# Designing a minibinder for the ribonuclease P protein

A phenylalanine projects from a helix of the bacterial ribonuclease P protein component, beside a beta sheet and among many lysines and arginines. This surface is the target for a 91-residue minibinder. The structures and binding outcomes described here all come from a model that predicts structure, and none is measured.

Target sequence: MLKGVDAGTELPARDRSGLAAASARSVMPSQHPERLGREHRLRSGRDFVLVKQDGRPLRGRHCLMLVAARPGEPTRVGFIASKKGVGGAVERNRRRLREIVRRRWPRVARQGYWFVIVAFRSAIGAPHQELADDIERLLAEAGALAPIGSLGHP

Starting binder: MSKLEKLLKKYLEKHGIEEVEELDAEFTEEERAILNFEFATYMRGIDKKSPEFKELIKLLLEIKKAKDDEKKREKLIKKYEKLLKKIMKKE

Structure prediction before any mutation:
Amino acid sequence: MLKGVDAGTELPARDRSGLAAASARSVMPSQHPERLGREHRLRSGRDFVLVKQDGRPLRGRHCLMLVAARPGEPTRVGFIASKKGVGGAVERNRRRLREIVRRRWPRVARQGYWFVIVAFRSAIGAPHQELADDIERLLAEAGALAPIGSLGHP
Amino acid sequence: MSKLEKLLKKYLEKHGIEEVEELDAEFTEEERAILNFEFATYMRGIDKKSPEFKELIKLLLEIKKAKDDEKKREKLIKKYEKLLKKIMKKE
């Protein structure tokens, strides 16, 4: 656990991401391969708790990623952040987290993983590239990423 | 605020544990309180492998399953409350 990380590891968030906008538009999944629609999200509080219980913790600089194996199940992701926060920076960080994962979703295994990404407070102030590299490294460490261009197939 | 919600928040306040929230799911207030507790304590480094915390998870799942059975829910919430109080005394 990140007990050694100072007060900067706590991140509140509100949902104003593109996921909500995409849901409101009733977009088909095949039209937006980088979209994190309902089929790509954890469906209930129970699912979050089960991933915490079953999952392997992978620690980054700005977030903790819990990953649980779910053979035969569609891969899904959920996001947790600190409730403490200041205005627009918190909301912007929420959107950054979703966008970073959304952009990498085509490279994520389509089945077999449930993730919970817990953003530290330090994620709010982190440069975009640091947070993005952090999340990508954790996805790769989980075994969930396929190399882009080297596979050429599903 | 339900008895369960109050107990969970009291624990976090007593130990100065920062609250958390989920970002994208539509959850009931009870679900939000449970998620807050489970992840806030996890992030603080509270022992997550203890038999008591594992039993808490099991009880939370059973409480959610019993949403339509008020008698069963009350019984399960009382068990959860007792177990949480036991955990608080160990600290």
């Amino acid at each position: 656990m990140l007990k050694g990380v100072d007060a900067g590891t706590e991140l509140p968030a509100r949902d104003r991401s593109g996921l909500a906008a995409a849901s409101a538009r009733s977009v088909m999944p095949s039209q937006h391969p980088e979209r994190l629609g309902r089929e790509h999200r954890l469906r209930s509080g129970r699912d979050f708790v089960l991933v915490k219980q079953d999952g392997r913790p992978l620690r980054g600089r700005h977030c903790l990623m819990l990953v649980a194996a779910r053979p035969g199940e569609p891969t899904r992701v959920g996001f947790i952040a600190s409730k403490k926060g200041v205005g627009g920076a918190v909301e912007r960080n929420r959107r950054r987290l979703r966008e970073i994962v959304r952009r990498r979703w085509p490279r994520v295994a389509r089945q077999g993983y449930w993730f919970v990404i817990v953003a530290f407070r330090s994620a709010i102030g982190a440069p975009h590239q640091e947070l993005a590299d952090d999340i990508e490294r954790l996805l790769a460490e989980a075994g969930a990423l396929a190399p882009i261009g080297s596979l050429g197939h599903p | 605020m339900s008895k369960l919600e109050k107990l969970l928040k009291k624990y976090l306040e007593k130990h100065g544990i920062e609250e958390v929230e989920e970002l994208d799911a539509e959850f009931t207030e009870e679900e939000r309180a449970i998620l807050n507790f489970e992840f806030a304590t996890y992030m603080r480094g509270i022992d997550k492998k203890s038999p008591e915390f594992k039993e808490l998870i099991k009880l939370l799942l059973e409480i959610k399953k019993a949403k339509d059975d008020e008698k069963k829910r009350e019984k399960l919430i009382k068990k959860y409350e007792k177990l949480l109080k036991k955990i608080m005394k160990k600290e």

Each step mutates the running best and is compared with it. Mutations are always in the binder, and they carry forward only when the variant ranks higher.

1. What does F39P do in the binder's second helix? F39 rests against the target's F48, K52, I80, V116 and V118. The variant ranks far lower, with no reliable bound structure. Proline probably both empties a hydrophobic patch and disturbs the helix.

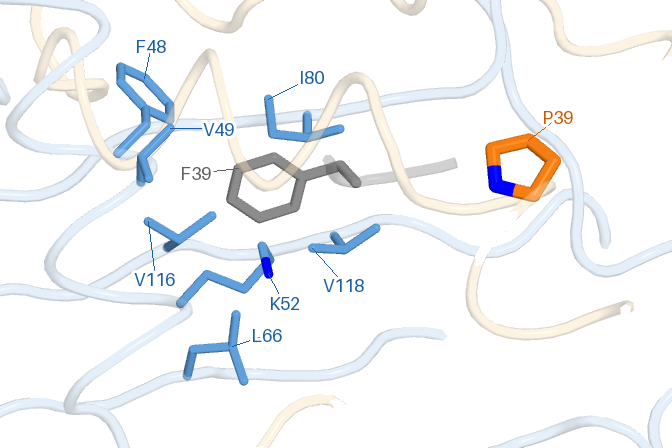
F39P laid onto the earlier pose near target F48, K52 and I80, with the old side chain gray, the new one orange and target residues blue. In every panel, a dashed line is a polar contact in that particular model; the text follows the consensus of the predictions, so the two can differ.

2. How does L35N fare, replacing a leucine that touches target G45 and F48? It underperforms in silico, and its placement is uncertain. Asparagine is a poor helix former, which may matter here as much as the lost contacts.

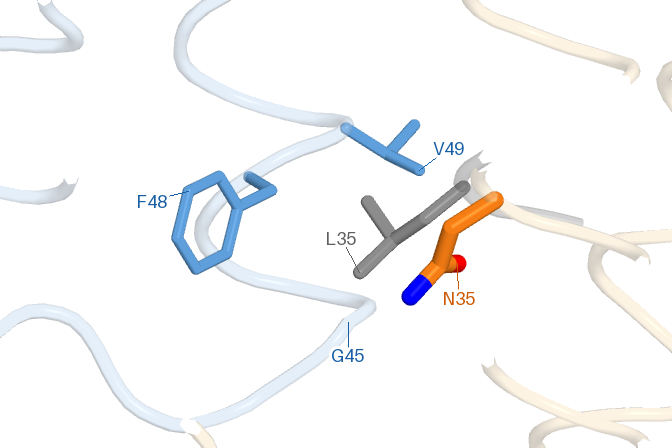
L35N beside target G45, F48 and V49.

3. What comes of the loop mutation E19M? E19 meets target K83 through both a backbone hydrogen bond and a salt bridge. The change is predicted to impair binding. No dependable pose emerges, but methionine cannot pair with a positive charge, so the salt bridge is the likely loss.

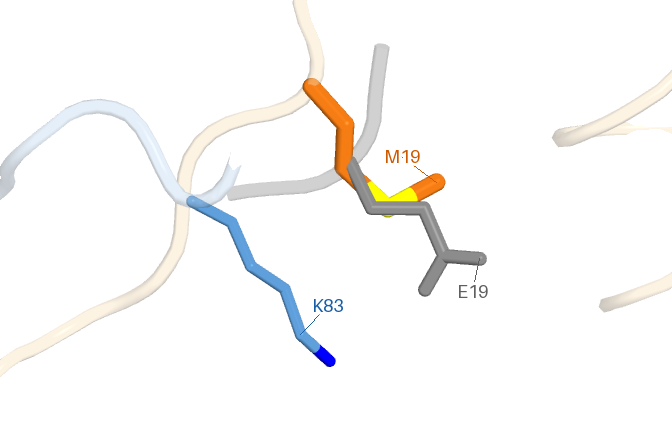
E19M next to target K83.

4. And E18W, one position earlier? E18 hydrogen-bonds to target S82 and lies against K84. This variant underperforms badly in silico and cannot be placed with confidence. A bulky, neutral ring is probably a poor substitute for an acid at this polar, basic edge.

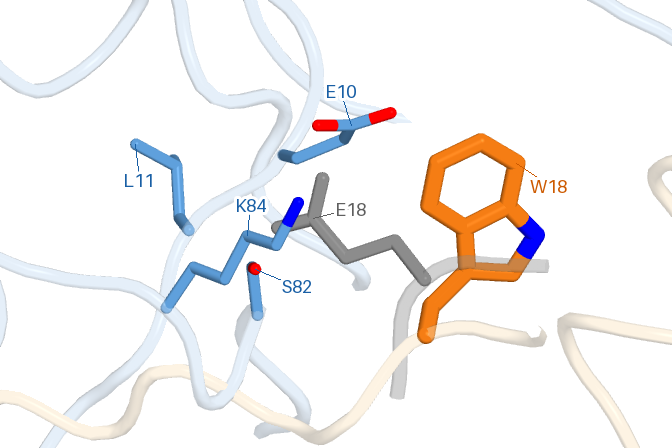
E18W overlaid on the earlier pose, near target S82 and K84.

5. What happens with E38F, where a helix glutamate forms a salt bridge with target K52? The design ranks much lower, and its new contacts are unclear. Removing the lysine's charge partner is a plausible cause.

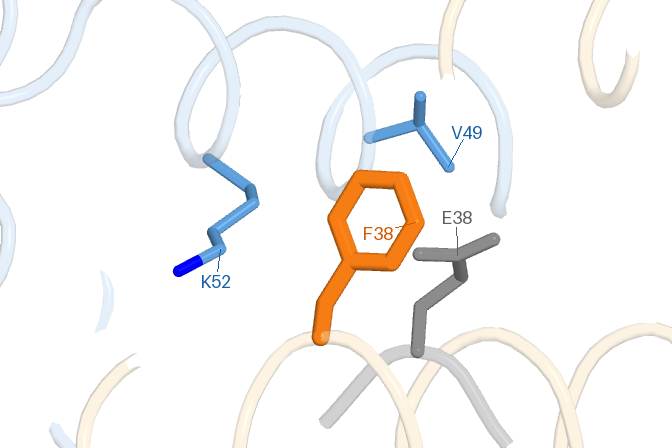
E38F with target V49 and K52.

6. How does the binder respond to D24F? This loop aspartate makes a salt bridge with target R98 and a backbone hydrogen bond to R41. The mutation is predicted to impair binding severely, leaving no well-defined complex. The loop may need a small polar residue, its charge, or both.

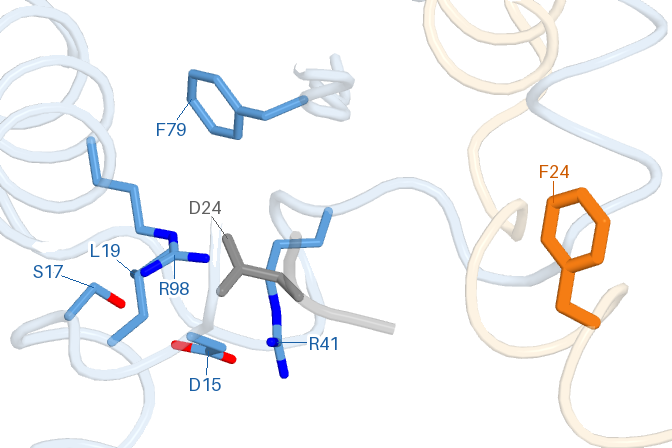
D24F laid onto the earlier pose, near target R41, F79 and R98.

7. What does E22V do in the binder's strand, where glutamate lies against target F48 and I80? It outperforms the start in silico and becomes the running best. Valine keeps both partners, and binder L23 now reaches I80 too, although binder V20 and F39 lose touch with target A81 and V118, respectively. A nonpolar, strand-favoring side chain probably suits this greasy spot better than a charged one.

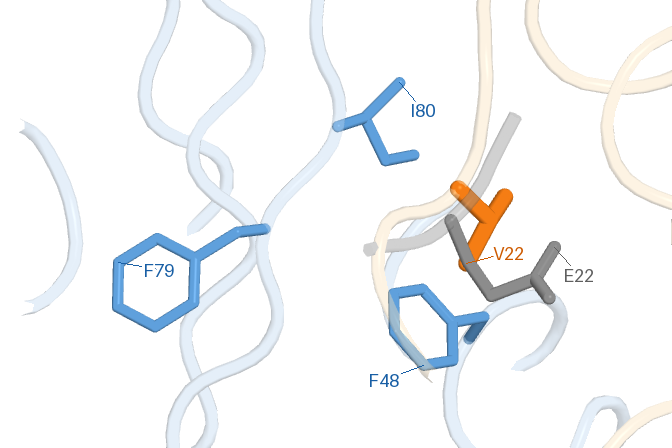
E22V beside target F48, F79 and I80.

8. What if V22D follows, changing the valine that sits on target F48 and I80? The variant falls far below the running best, with no trustworthy pose. Together with the previous step, this suggests that an acid is unwelcome against these hydrophobic residues.

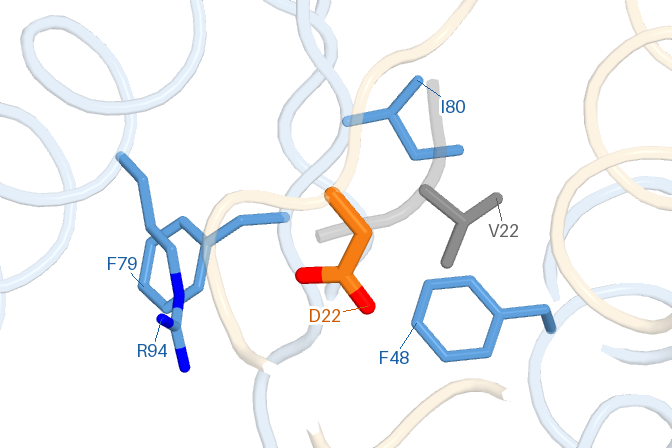
V22D overlaid on the earlier pose, near target F48 and I80.

9. Does L84M matter, at a position in the fourth helix with no lasting target contact? The ranking is about the same, so the leucine stays. Methionine makes no stable contact either, as might be expected of a conservative swap away from the interface.

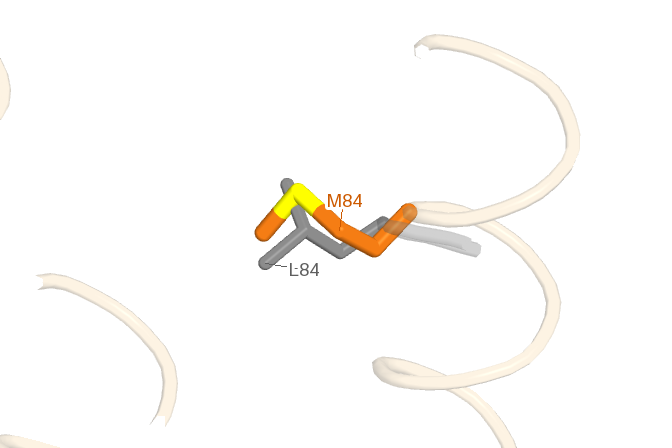
L84M, with the old binder laid onto the new pose and no target residue close enough to draw.

10. What about L23I? L23 pairs its backbone with target F79 and also touches I80, A81 and R94. Predicted binding is essentially unchanged, and the mutation is not kept. Isoleucine retains these contacts except I80, while binder E18 and E21 gain salt bridges to target R121 and R94, respectively. Either side chain seems able to support the backbone pairing.

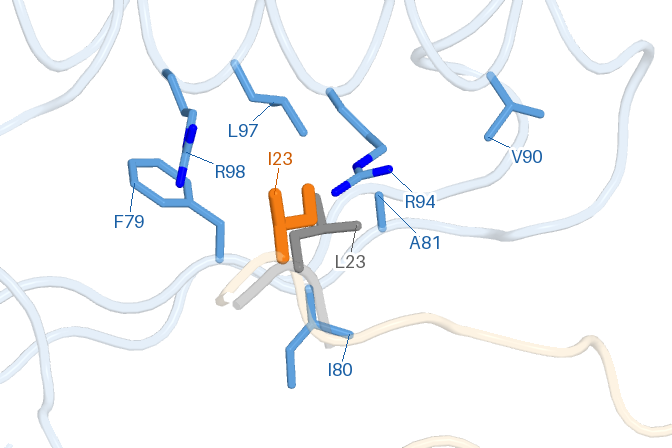
L23I among target F79, I80, A81 and R94.

11. How does K64H play out in the third helix, where lysine only grazes target G45? It is predicted to improve binding and joins E22V in the running best. Histidine settles against target G45 and R46, and salt bridges appear from binder E18 to target R121 and from binder E38 to target K52. A mostly neutral ring probably sits more easily beside an arginine than a positive lysine does.

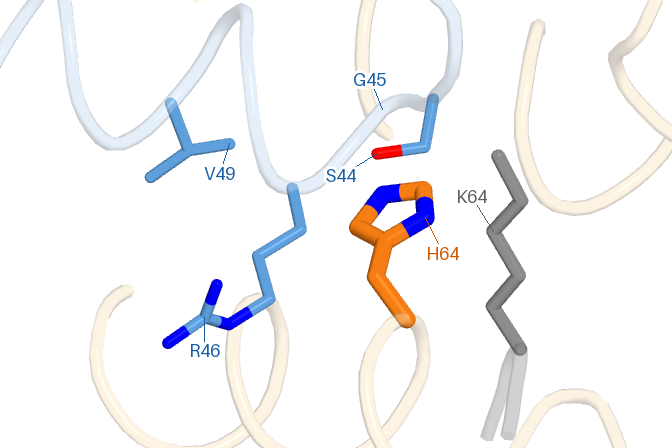
K64H near target G45, R46 and V49.

12. What does histidine do in F39H? In the running best, F39 contacts target F48, K52, I80 and V116. The variant ranks far lower and has no convincing bound arrangement. Histidine keeps a ring, but one that is likely too small and polar for this patch.

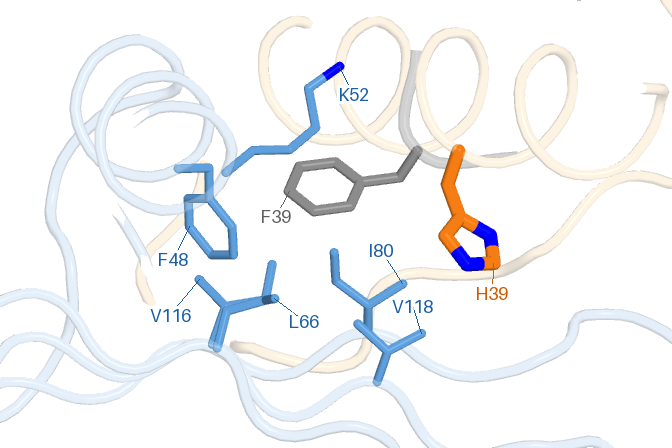
F39H laid onto the earlier pose, among target F48, K52, I80 and V116.

13. How does F39I/E52D compare? It changes the same phenylalanine on the F48 patch, along with a third-helix glutamate that has no regular target partner. The pair underperforms by a wide margin in silico. I39 touches target I80 and V118 but misses F48, K52 and V116, and binder M43 loses target L64. D52 stays out of the interface, so the missing ring is the likelier cause, though neither mutation is tested alone.

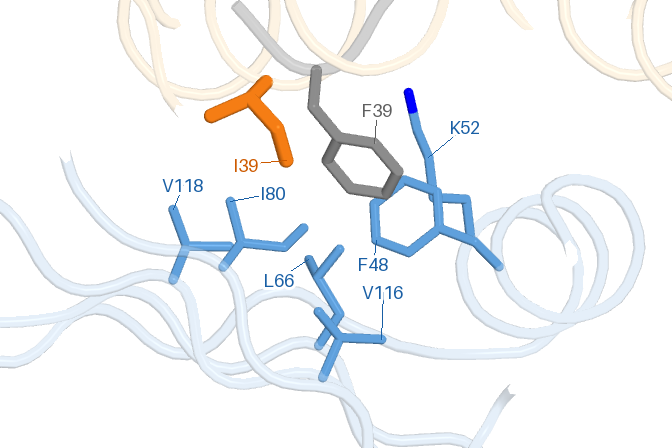
F39I surrounded by target F48, K52, I80 and V118.

14. What follows from V22W/L35M, given that both old residues touch target F48 and V22 also meets I80? The combination is predicted to impair binding sharply. M35 reaches target F48 and V49, but W22 merely brushes F79 and I80, and binder H64 loses target R46. Tryptophan may be too large for the valine's place, although the two effects cannot be separated.

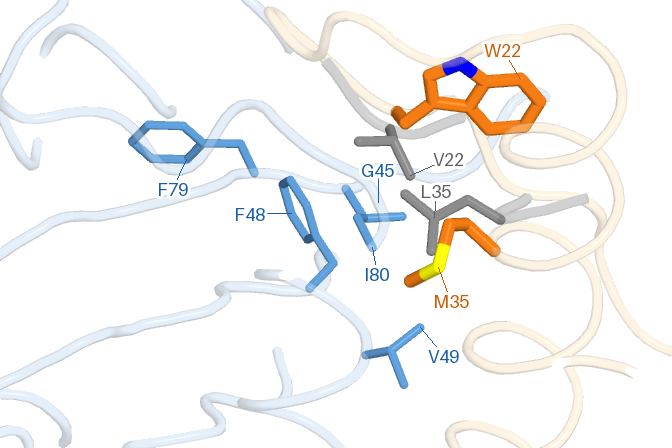
V22W/L35M near target F48, V49, F79 and I80.

15. What is the effect of D24I, now that the aspartate only skims target L42 and F48? The design ranks far lower, without a reliable pose. Such faint contacts do not explain the drop. Since phenylalanine also fares poorly here, aspartate may help shape the loop or keep it solvated.

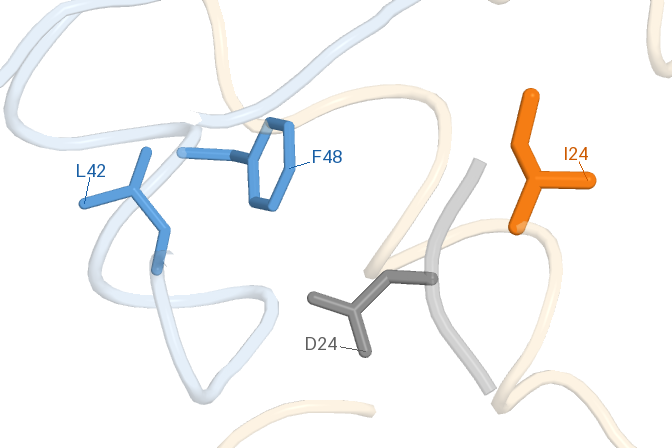
D24I overlaid on the earlier pose, beside target L42 and F48.

16. Where does F39H/L60V land? F39 covers the target patch around F48 and I80, while L60 leans on target V49. The variant underperforms the running best in silico. H39 keeps target F48, K52 and I80 but not V116, and V60 hardly reaches V49. Both smaller side chains appear to fit more loosely, and F39H ranks lower on its own as well.

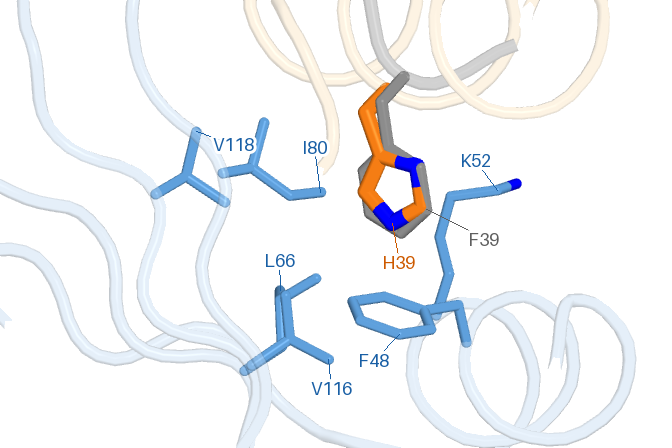
F39H among target F48, K52, I80 and V116.

17. What does F27Q/L35T bring? The loop residue F27 lies against target S44, G45 and F48, and L35 also touches F48. The variant strongly outperforms the running best in silico, and both mutations are kept. Q27 touches just G45, and T35 only grazes target V49. Nearby, however, binder A25 now rests on F48, and binder E26 forms a backbone hydrogen bond with target R43. Smaller side chains may let the loop lie closer to the target, but neither mutation can be credited alone.

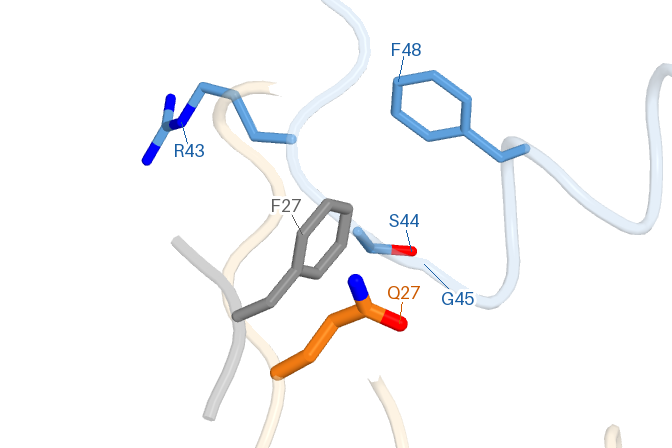
F27Q beside target R43, S44, G45 and F48.

The best design overall is E22V/F27Q/L35T/K64H, which ranks far above the start and has a confidently predicted interface.

Final binder: MSKLEKLLKKYLEKHGIEEVEVLDAEQTEEERAITNFEFATYMRGIDKKSPEFKELIKLLLEIHKAKDDEKKREKLIKKYEKLLKKIMKKE

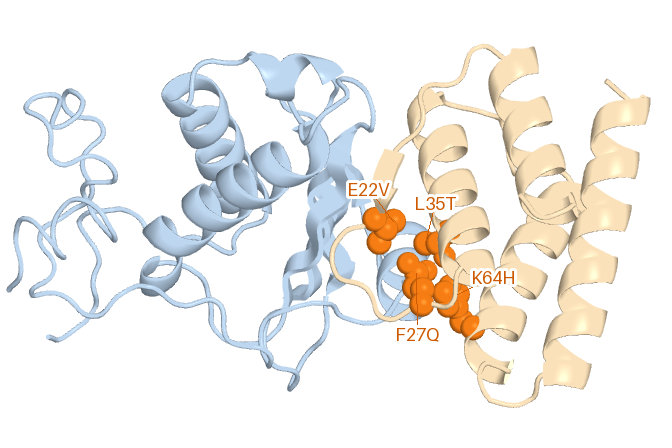
The final complex, with the target pale blue, the binder pale orange and the side chains that differ from the start as orange spheres.

The predictions favor a binder that runs along the target's sheet, with backbone hydrogen bonds from binder positions 19, 21 and 23 to target K83, A81 and F79. Target F48 and I80 are best met by a compact hydrophobic residue at 22 and a phenylalanine at 39, while leucine or isoleucine serves at 23. Binder Y42 and M43 extend the cover over target L64, L66, V118 and F120, and binder L60 and L61 rest on target V49.

Around this center, the predictions favor glutamates at binder positions 18, 19 and 38, aspartate at 24, and histidine over lysine at 64, next to target R46. They also prefer glutamine at 27 together with threonine at 35, a pairing in which the loop backbone reaches target R43. The changes to avoid are an acid, and probably a very bulky ring, at 22; proline, histidine and probably isoleucine at 39; asparagine at 35; and hydrophobic replacements for the acids at the rim.